# Designing a minibinder for the ribonuclease P protein component

The target is the ribonuclease P protein component from unclassified Gammaproteobacteria.

Target sequence: MRSSAEFDSVFKTPSEKVHSTSFLVLAKHLSGTPGTLGLVVGKKNIPKAVARNRFKRIVRESFRHLKTRNIDYVVLAKRPPKTETKKTLRRALDDAFLKIAAAGAPDDQ

Starting binder sequence: DELERLIKALVKLAIFFLKEFDDKEEDPLTDEYDFEIEDPNGKPEYDLTLYFERSSDDGNVYVTAYYNKKGKERKVKLKIQ

Predicted structure:
């Protein structure tokens, strides 16, 4: 998302949405253009700066592992449950990103 | 400019996010938001902290965006609605 119009397109008319207990992912499939990652973390949802930085790092690591790059993602943090760990958050993010990438692929079944 | 337009779009997103799934009916323009954009190669294009405040002088809401450039923290302040 290199312009406000591209950013607006992702949250106004997303191709996919994935809800989790600790985040929302909005996504837009692109045609031939490398996608970007936007992260938004409010202090009301995650009050401590160290925790916000950890959340962002885990999201970035999950995004960098993806093979499919023709998708713009916006990840918005929710208030995490007390039971959340780094492993459970990472798995949930990996699952959400992969689900979105698969949704844009042709399915011949 | 491009940064200013991006900040205004982020304000809209913050308002949307708070209204859609934050259980507290609080004014989103009193919060602080970390915002980051990263390209597919892992190089960040933007890394911003947005701080909102309502001015007692004129009653308007302002957003201050903090970002790092060449190892120094920089800021830009915009009037918003």
């Amino acid at each position: 998302m290199r312009s406000s119009a591209e950013f607006d397109s992702v949250f106004k008319t997303p191709s996919e949405k994935v809800h989790s207990t600790s985040f929302l992912v909005l996504a837009k499939h692109l045609s031939g253009t490398p996608g970007t990652l936007g992260l938004v973390v409010g202090k009301k949802n995650i009050p401590k700066a160290v925790a916000r930085n950890r959340f962002k790092r885990i999201v970035r690591e999950s995004f960098r592992h993806l093979k499919t790059r023709n998708i713009d993602y916006v990840v918005l943090a929710k208030r995490p449950p007390k039971t959340e760990t780094k492993k459970t958050l990472r798995r949930a993010l990996d699952d959400a990103f992969l689900k979105i990438a698969a949704a844009g692929a042709p399915d011949d079944q | 400019d491009e940064l200013e337009r991006l900040i205004k779009a982020l304000v809209k997103l913050a308002i949307f996010f708070l209204k859609e799934f934050d259980d507290k009916e609080e004014d989103p323009l009193t919060d602080e938001y970390d915002f980051e954009i990263e390209d597919p190669n892992g190089k960040p294009e933007y890394d911003l902290t947005l701080y909102f405040e309502r001015s007692s002088d004129d009653g308007n809401v302002y957003v201050t965006a903090y970002y790092n450039k060449k190892g120094k923290e920089r800021k830009v302040k915009l009037k918003i609605q």

All structures and effects on binding described here are computed by a structure prediction model, not measured in a laboratory.

## F35→Y

F35→Y is predicted to impair binding. In the baseline, F35 on the binder's first strand rests against target F7 and V40; with tyrosine, no reliable complex emerges. The added hydroxyl is probably hard to accommodate in this nonpolar spot.

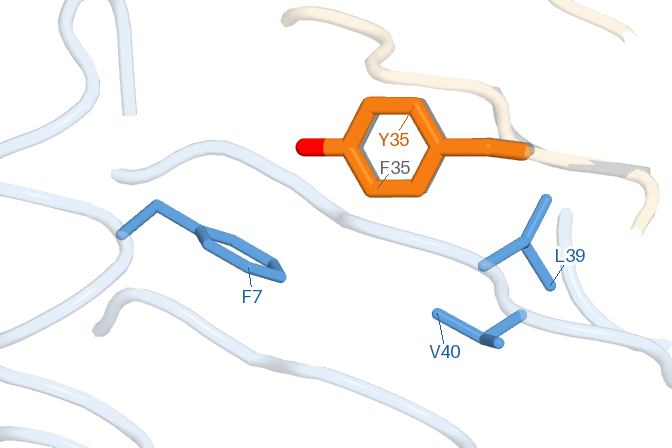
F35→Y near target F7, L39 and V40, with the old side chain gray, the new one orange and target residues blue. The close-ups each come from a single predicted structure, whose polar contacts are dashed; the text goes by what most predictions agree on, which may be fewer bonds.

## D34→Q

D34→Q leaves predicted binding about the same and is not kept. This strand position trades its salt bridges to target R52 and K56 for a hydrogen bond to K56, while its backbone stays paired with target V41. The negative charge appears dispensable.

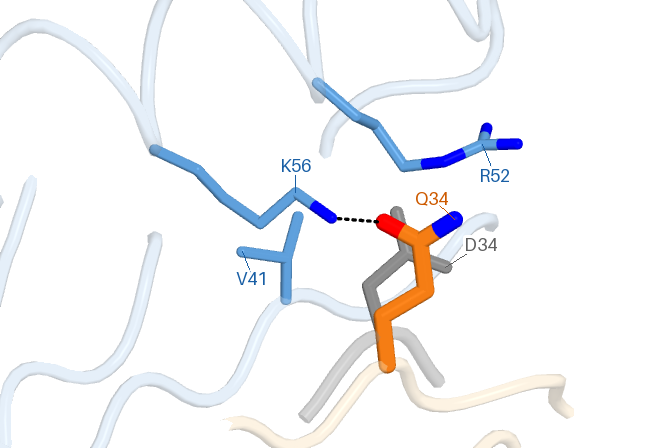
D34→Q beside target V41, R52 and K56.

## R5→H + A9→F + F21→R + Y33→D

This candidate is computed to be unfavorable and cannot be placed with confidence. In the baseline, the binder's first helix brings R5 near target S4 and A9 against S4 and F7. Binder loop residue F21 meets target L24 and K78, and strand residue Y33 covers target G42. Replacing both aromatic rings with charges may cost packing, but no mutation is isolated.

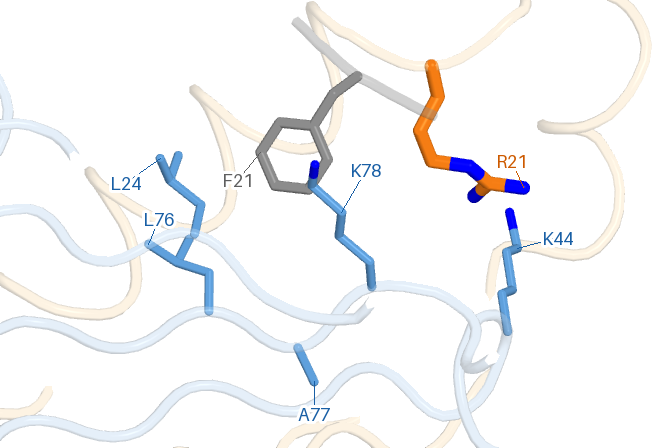
F21→R, laid onto the earlier design's pose, with target L24, K44, L76, A77 and K78.

## E32→L + D39→E

The pair is predicted to diminish binding, and the docking becomes uncertain. Binder loop residue E32 originally lies along target K43, sharing a backbone hydrogen bond, while binder D39 only grazes target T36 and F63. Leucine may suit a lysine neighbor less well than an acid does, though either mutation could be responsible.

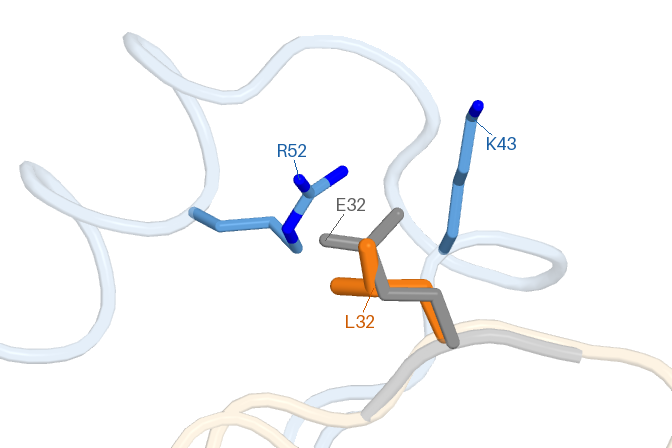
E32→L near target K43 and R52.

## K24→Y

Predicted binding is essentially unchanged by K24→Y, so the baseline stays. The mutation removes a binder loop charge close to the like charge of target R79, but tyrosine finds no lasting partner. That repulsion seems to cost little.

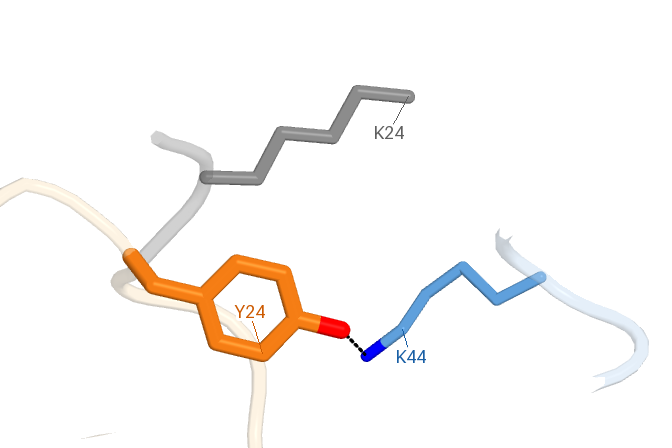
K24→Y near target K44, with the old binder laid onto the new pose.

## D27→E

D27→E is computed to be unfavorable. Binder D27 hydrogen-bonds to target K44 through its backbone, and the glutamate version yields no dependable pose. That contact does not explain the result; perhaps the shorter side chain helps shape the loop.

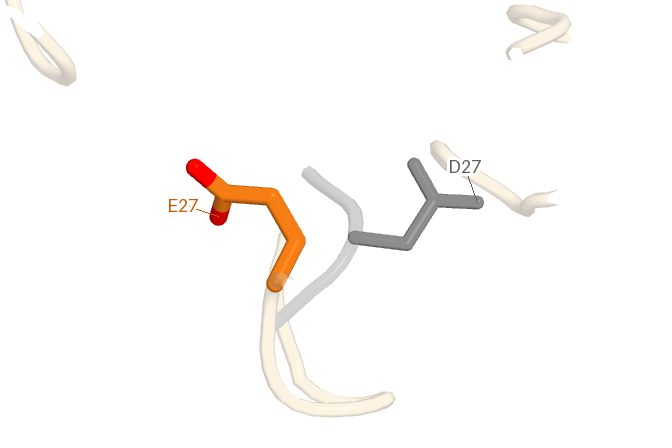
D27→E, with no target residue close enough to be drawn.

## L13→F + Y33→F

These mutations have no clear effect on predicted binding and are not adopted. On the binder's helix, F13 keeps leucine's contacts with target F7 and F11 and also reaches V40 and L76. Binder F33 still covers target G42 and adds V40. The nonpolar face tolerates both rings, but wider contact brings no evident gain.

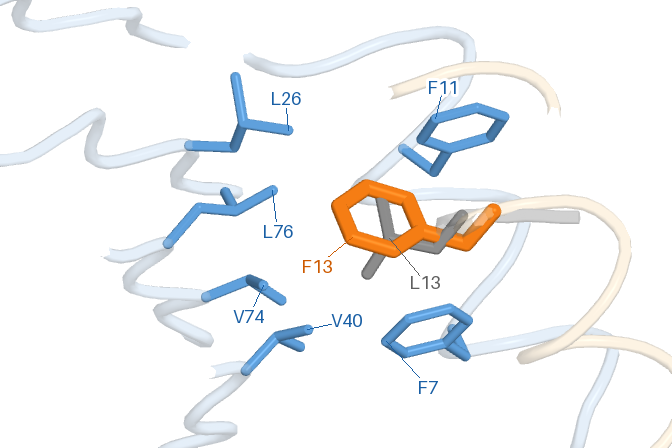
L13→F among target F7, F11, L26, V40, V74 and L76.

## A9→D + Y33→R + F35→Y + E36→K

The combination is predicted to impair binding and gives no trustworthy complex. It puts charges where binder A9 meets target F7 and binder Y33 meets target G42. It also reverses the charge of binder E36, which forms a salt bridge with target R60. Any of these could hurt, and F35→Y is already unfavorable alone.

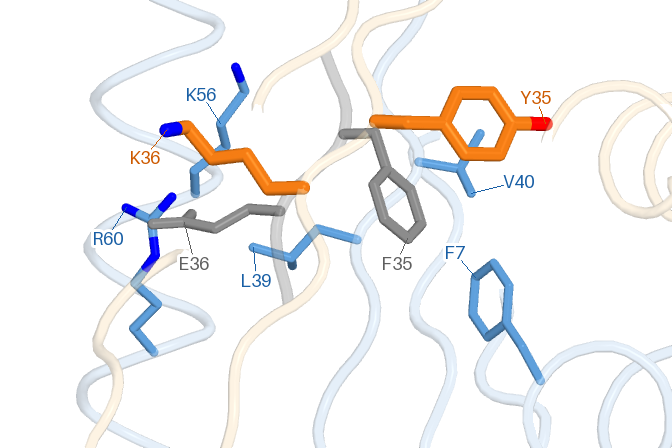
E36→K and F35→Y with target F7, L39, V40, K56 and R60.

## D31→P + Y33→R

This candidate is computed to be unfavorable, with its position on the target unresolved. In the baseline, binder loop residue D31 hydrogen-bonds to the backbone of target K43 and K44. Proline cannot offer such bonds through its side chain, and arginine at binder position 33 would bring positive charge near those lysines. Both are plausible causes.

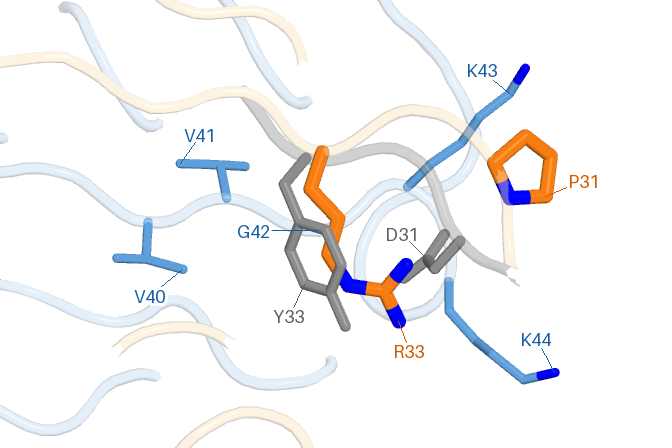
Y33→R and D31→P along target V40, V41, G42, K43 and K44.

## A9→L + K12→S + D34→E + E36→W

Together these mutations are predicted to improve binding, and the candidate becomes the baseline. On the binder's helix, L9 touches target S4 and D8, where alanine touched S4 and F7. Binder S12 settles against target F11, which lysine only brushed.

On the binder's strand, E34 retains the salt bridges to target R52 and K56. W36 gives up the salt bridge to target R60 and lies against both L39 and R60, keeping the backbone pairing. A broad ring suits the long aliphatic stem of arginine, so better packing may outweigh the lost charge, although the credit cannot be divided.

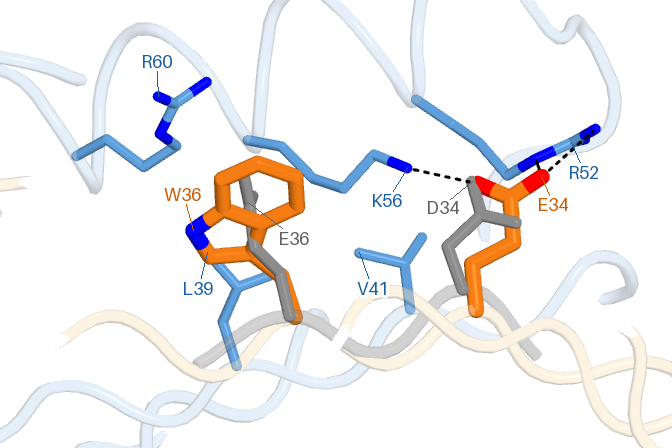
D34→E and E36→W with target L39, V41, R52, K56 and R60.

## L6→M

L6→M is predicted to boost binding and is carried forward. Leucine at this binder helix position hardly reaches target F7, whereas methionine contacts both S4 and F7. Binder E2 also gains hydrogen bonds to target S4, while binder E38 loses its salt bridge to target R64. The longer, flexible side chain probably seats the helix better.

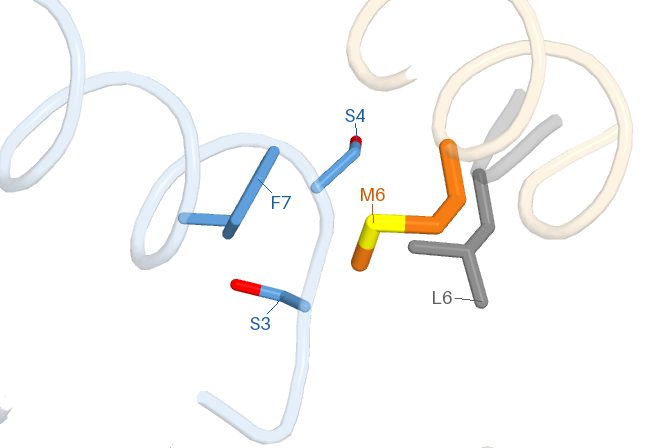
L6→M beside target S3, S4 and F7.

## R5→M + E45→P

This pair is computed to be strongly unfavorable. Binder R5 makes only glancing contact with target S4, and M5 has no steady partner, nor does either residue at binder position 45. Elsewhere, binder E2 loses part of its hold on target S4, and binder L13 leaves target L76. These changes hardly explain so large a drop; proline may distort the binder's second strand.

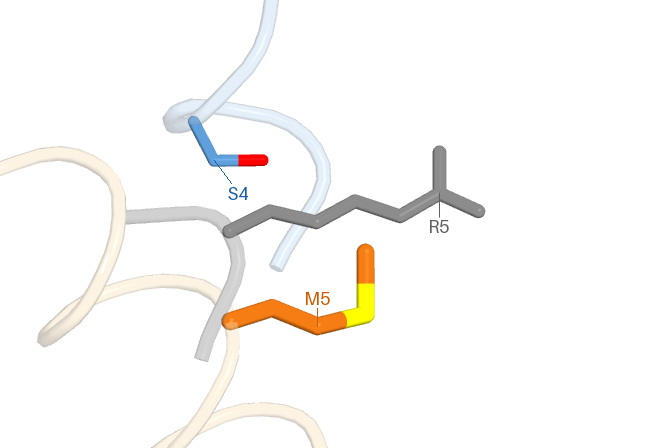
R5→M near target S4.

## E26→D + I37→L + D39→E + P40→Y

Predicted binding is greatly diminished by this set. Binder D26 keeps the loop's salt bridge to target K44, E39 gains one to target R2, and Y40 reaches target F63 and R69 instead of P34. However, binder strand residue 37 loses firm contact with target M1, binder E38 loosens against target L37, and binder F17 leaves target V40. Replacing a β-branched residue and a proline may unsettle the strand and adjoining loop more than the new contacts repay.

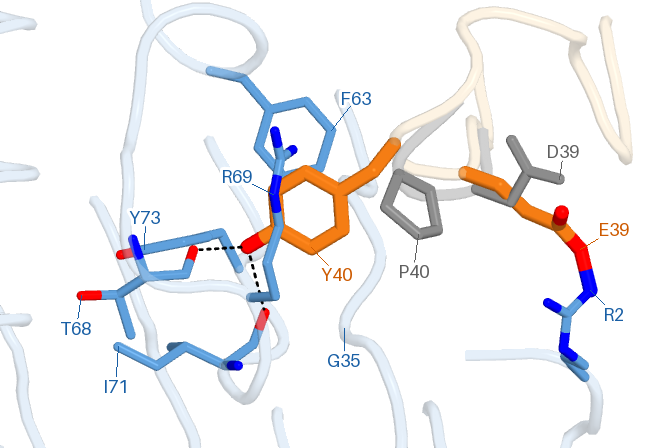
P40→Y and D39→E with target R2, G35, F63, T68, R69, I71 and Y73.

## V11→N + L13→F

The candidate is computed to be favorable and replaces the baseline. Binder helix position 11 has no steady target contact before or after. Binder F13 touches target F11 and V40, whereas leucine also reached F7 and L76. Meanwhile, binder L9 gains target F11, binder S12 hydrogen-bonds to target D8, and binder E2 releases target S4.

The helix seems to settle differently. Since L13→F gave no gain alongside Y33→F earlier, its value may depend on its surroundings, or N11 may contribute indirectly.

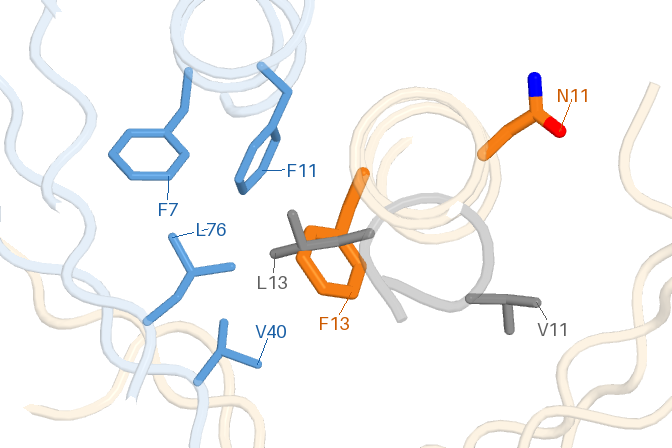
L13→F and V11→N with target F7, F11, V40 and L76.

## E26→F + D31→S + E34→V + Y46→W

These mutations are predicted to impair binding. Binder S31 loses the hydrogen bond to the backbone of target K44. V34 stays paired with target V41 but no longer meets R52 or K56, and W46, on the binder's second strand, loses tyrosine's hydrogen bond to target S4. Binder F26 makes no lasting contact. The combined loss of polar contacts may be responsible, since removing the charge at 34 alone was tolerated earlier.

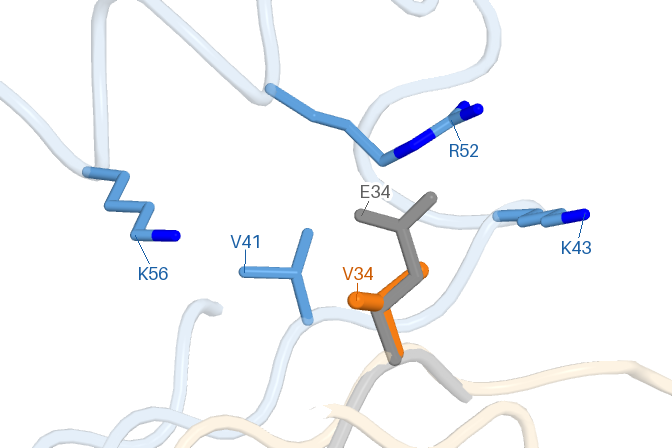
E34→V near target V41, K43, R52 and K56.

## K8→R + E38→K

Binding is predicted to diminish with this pair. Binder helix position 8 only skims target A5 and D8 with either side chain. At the end of the binder's strand, K38 keeps the backbone bond to target L37 but loses the salt bridge to R60. Placing lysine near that arginine is the likelier cause.

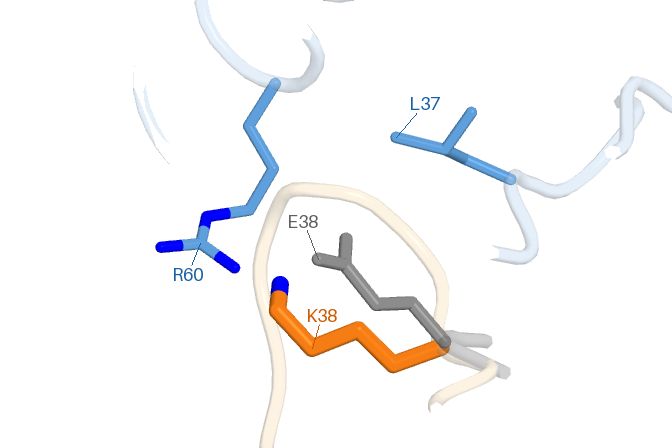
E38→K beside target L37 and R60.

## L9→Q + E38→L

This candidate is computed to be highly unfavorable. Binder Q9 replaces leucine's packing against target F7, D8 and F11 with hydrogen bonds to the backbone of A5 and F7, and binder F35 also loses target F11. Binder L38 touches target L37, R60 and F63 but forfeits the salt bridge to R60. The pair probably weakens both the hydrophobic cluster and a useful charge pairing.

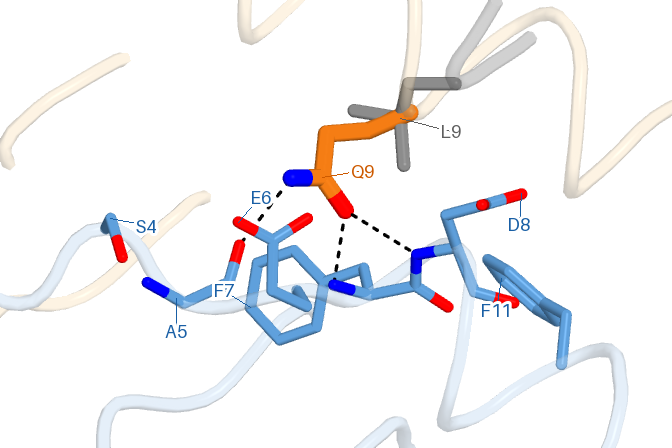
L9→Q with target S4, A5, E6, F7, D8 and F11.

## L29→M + E34→N

L29→M + E34→N is predicted to improve binding and becomes the baseline. Binder loop residue 29 loses its faint contact with target K44. Binder N34 gives up the salt bridges to target R52 and K56, retaining only the backbone pairing with V41. These losses do not explain the gain, which may come from new contacts elsewhere: binder R5 with target S4, F16 with target L76, and F21 with target L24.

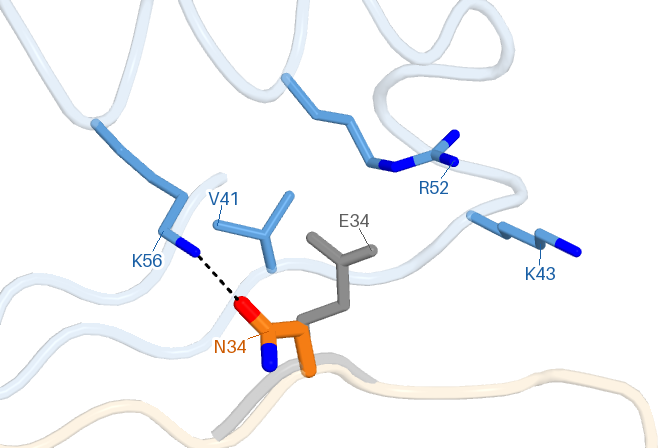
E34→N near target V41, K43, R52 and K56.

## The resulting design

The best design carries L6→M + A9→L + V11→N + K12→S + L13→F + L29→M + D34→N + E36→W. It is predicted to bind far better than the starting binder, with a confidently modelled interface.

Final binder sequence: DELERMIKLLNSFAIFFLKEFDDKEEDPMTDEYNFWIEDPNGKPEYDLTLYFERSSDDGNVYVTAYYNKKGKERKVKLKIQ

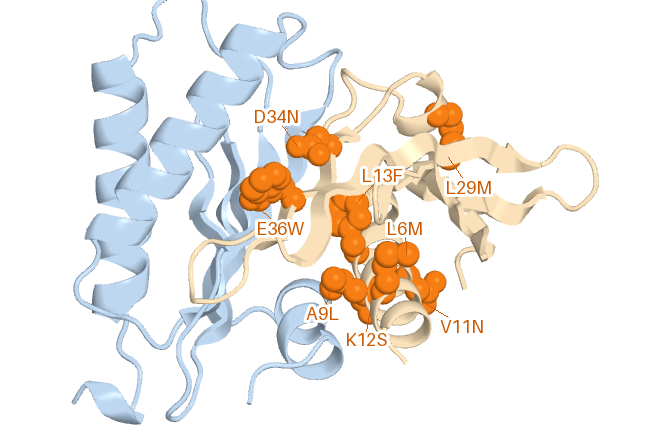
The final complex, with the target pale blue, the binder pale orange and side chains that differ from the start as orange spheres.

## What this target wants

The predictions favor a binder strand paired with the target's exposed strand, with backbone hydrogen bonds from binder positions 32, 34, 36 and 38 to target K43, V41, L39 and L37.

They also favor hydrophobic cover for target F7, F11, L24, L26, V40 and L76, supplied by binder L9, F13, F16, F17, F21, Y33 and F35. Methionine at binder position 6 helps on its own, although its contacts are not evident in the final model. Phenylalanine is preferred to tyrosine at 35, while either ring is tolerated at 33.

Charge appears to matter selectively. Binder E38 is worth keeping opposite target R60, as are D31 and E32 beside target K43 and K44, though the evidence comes from combined mutations. Binder position 34 accepts acids or amides, and tryptophan at 36 can cover target L39 without a salt bridge.

The predictions argue against lengthening binder D27 or adding a hydroxyl at 35. Less directly, they discourage polar residues at binder position 9, charges at 33, lysine at 36 or 38, and proline at 31 or 45.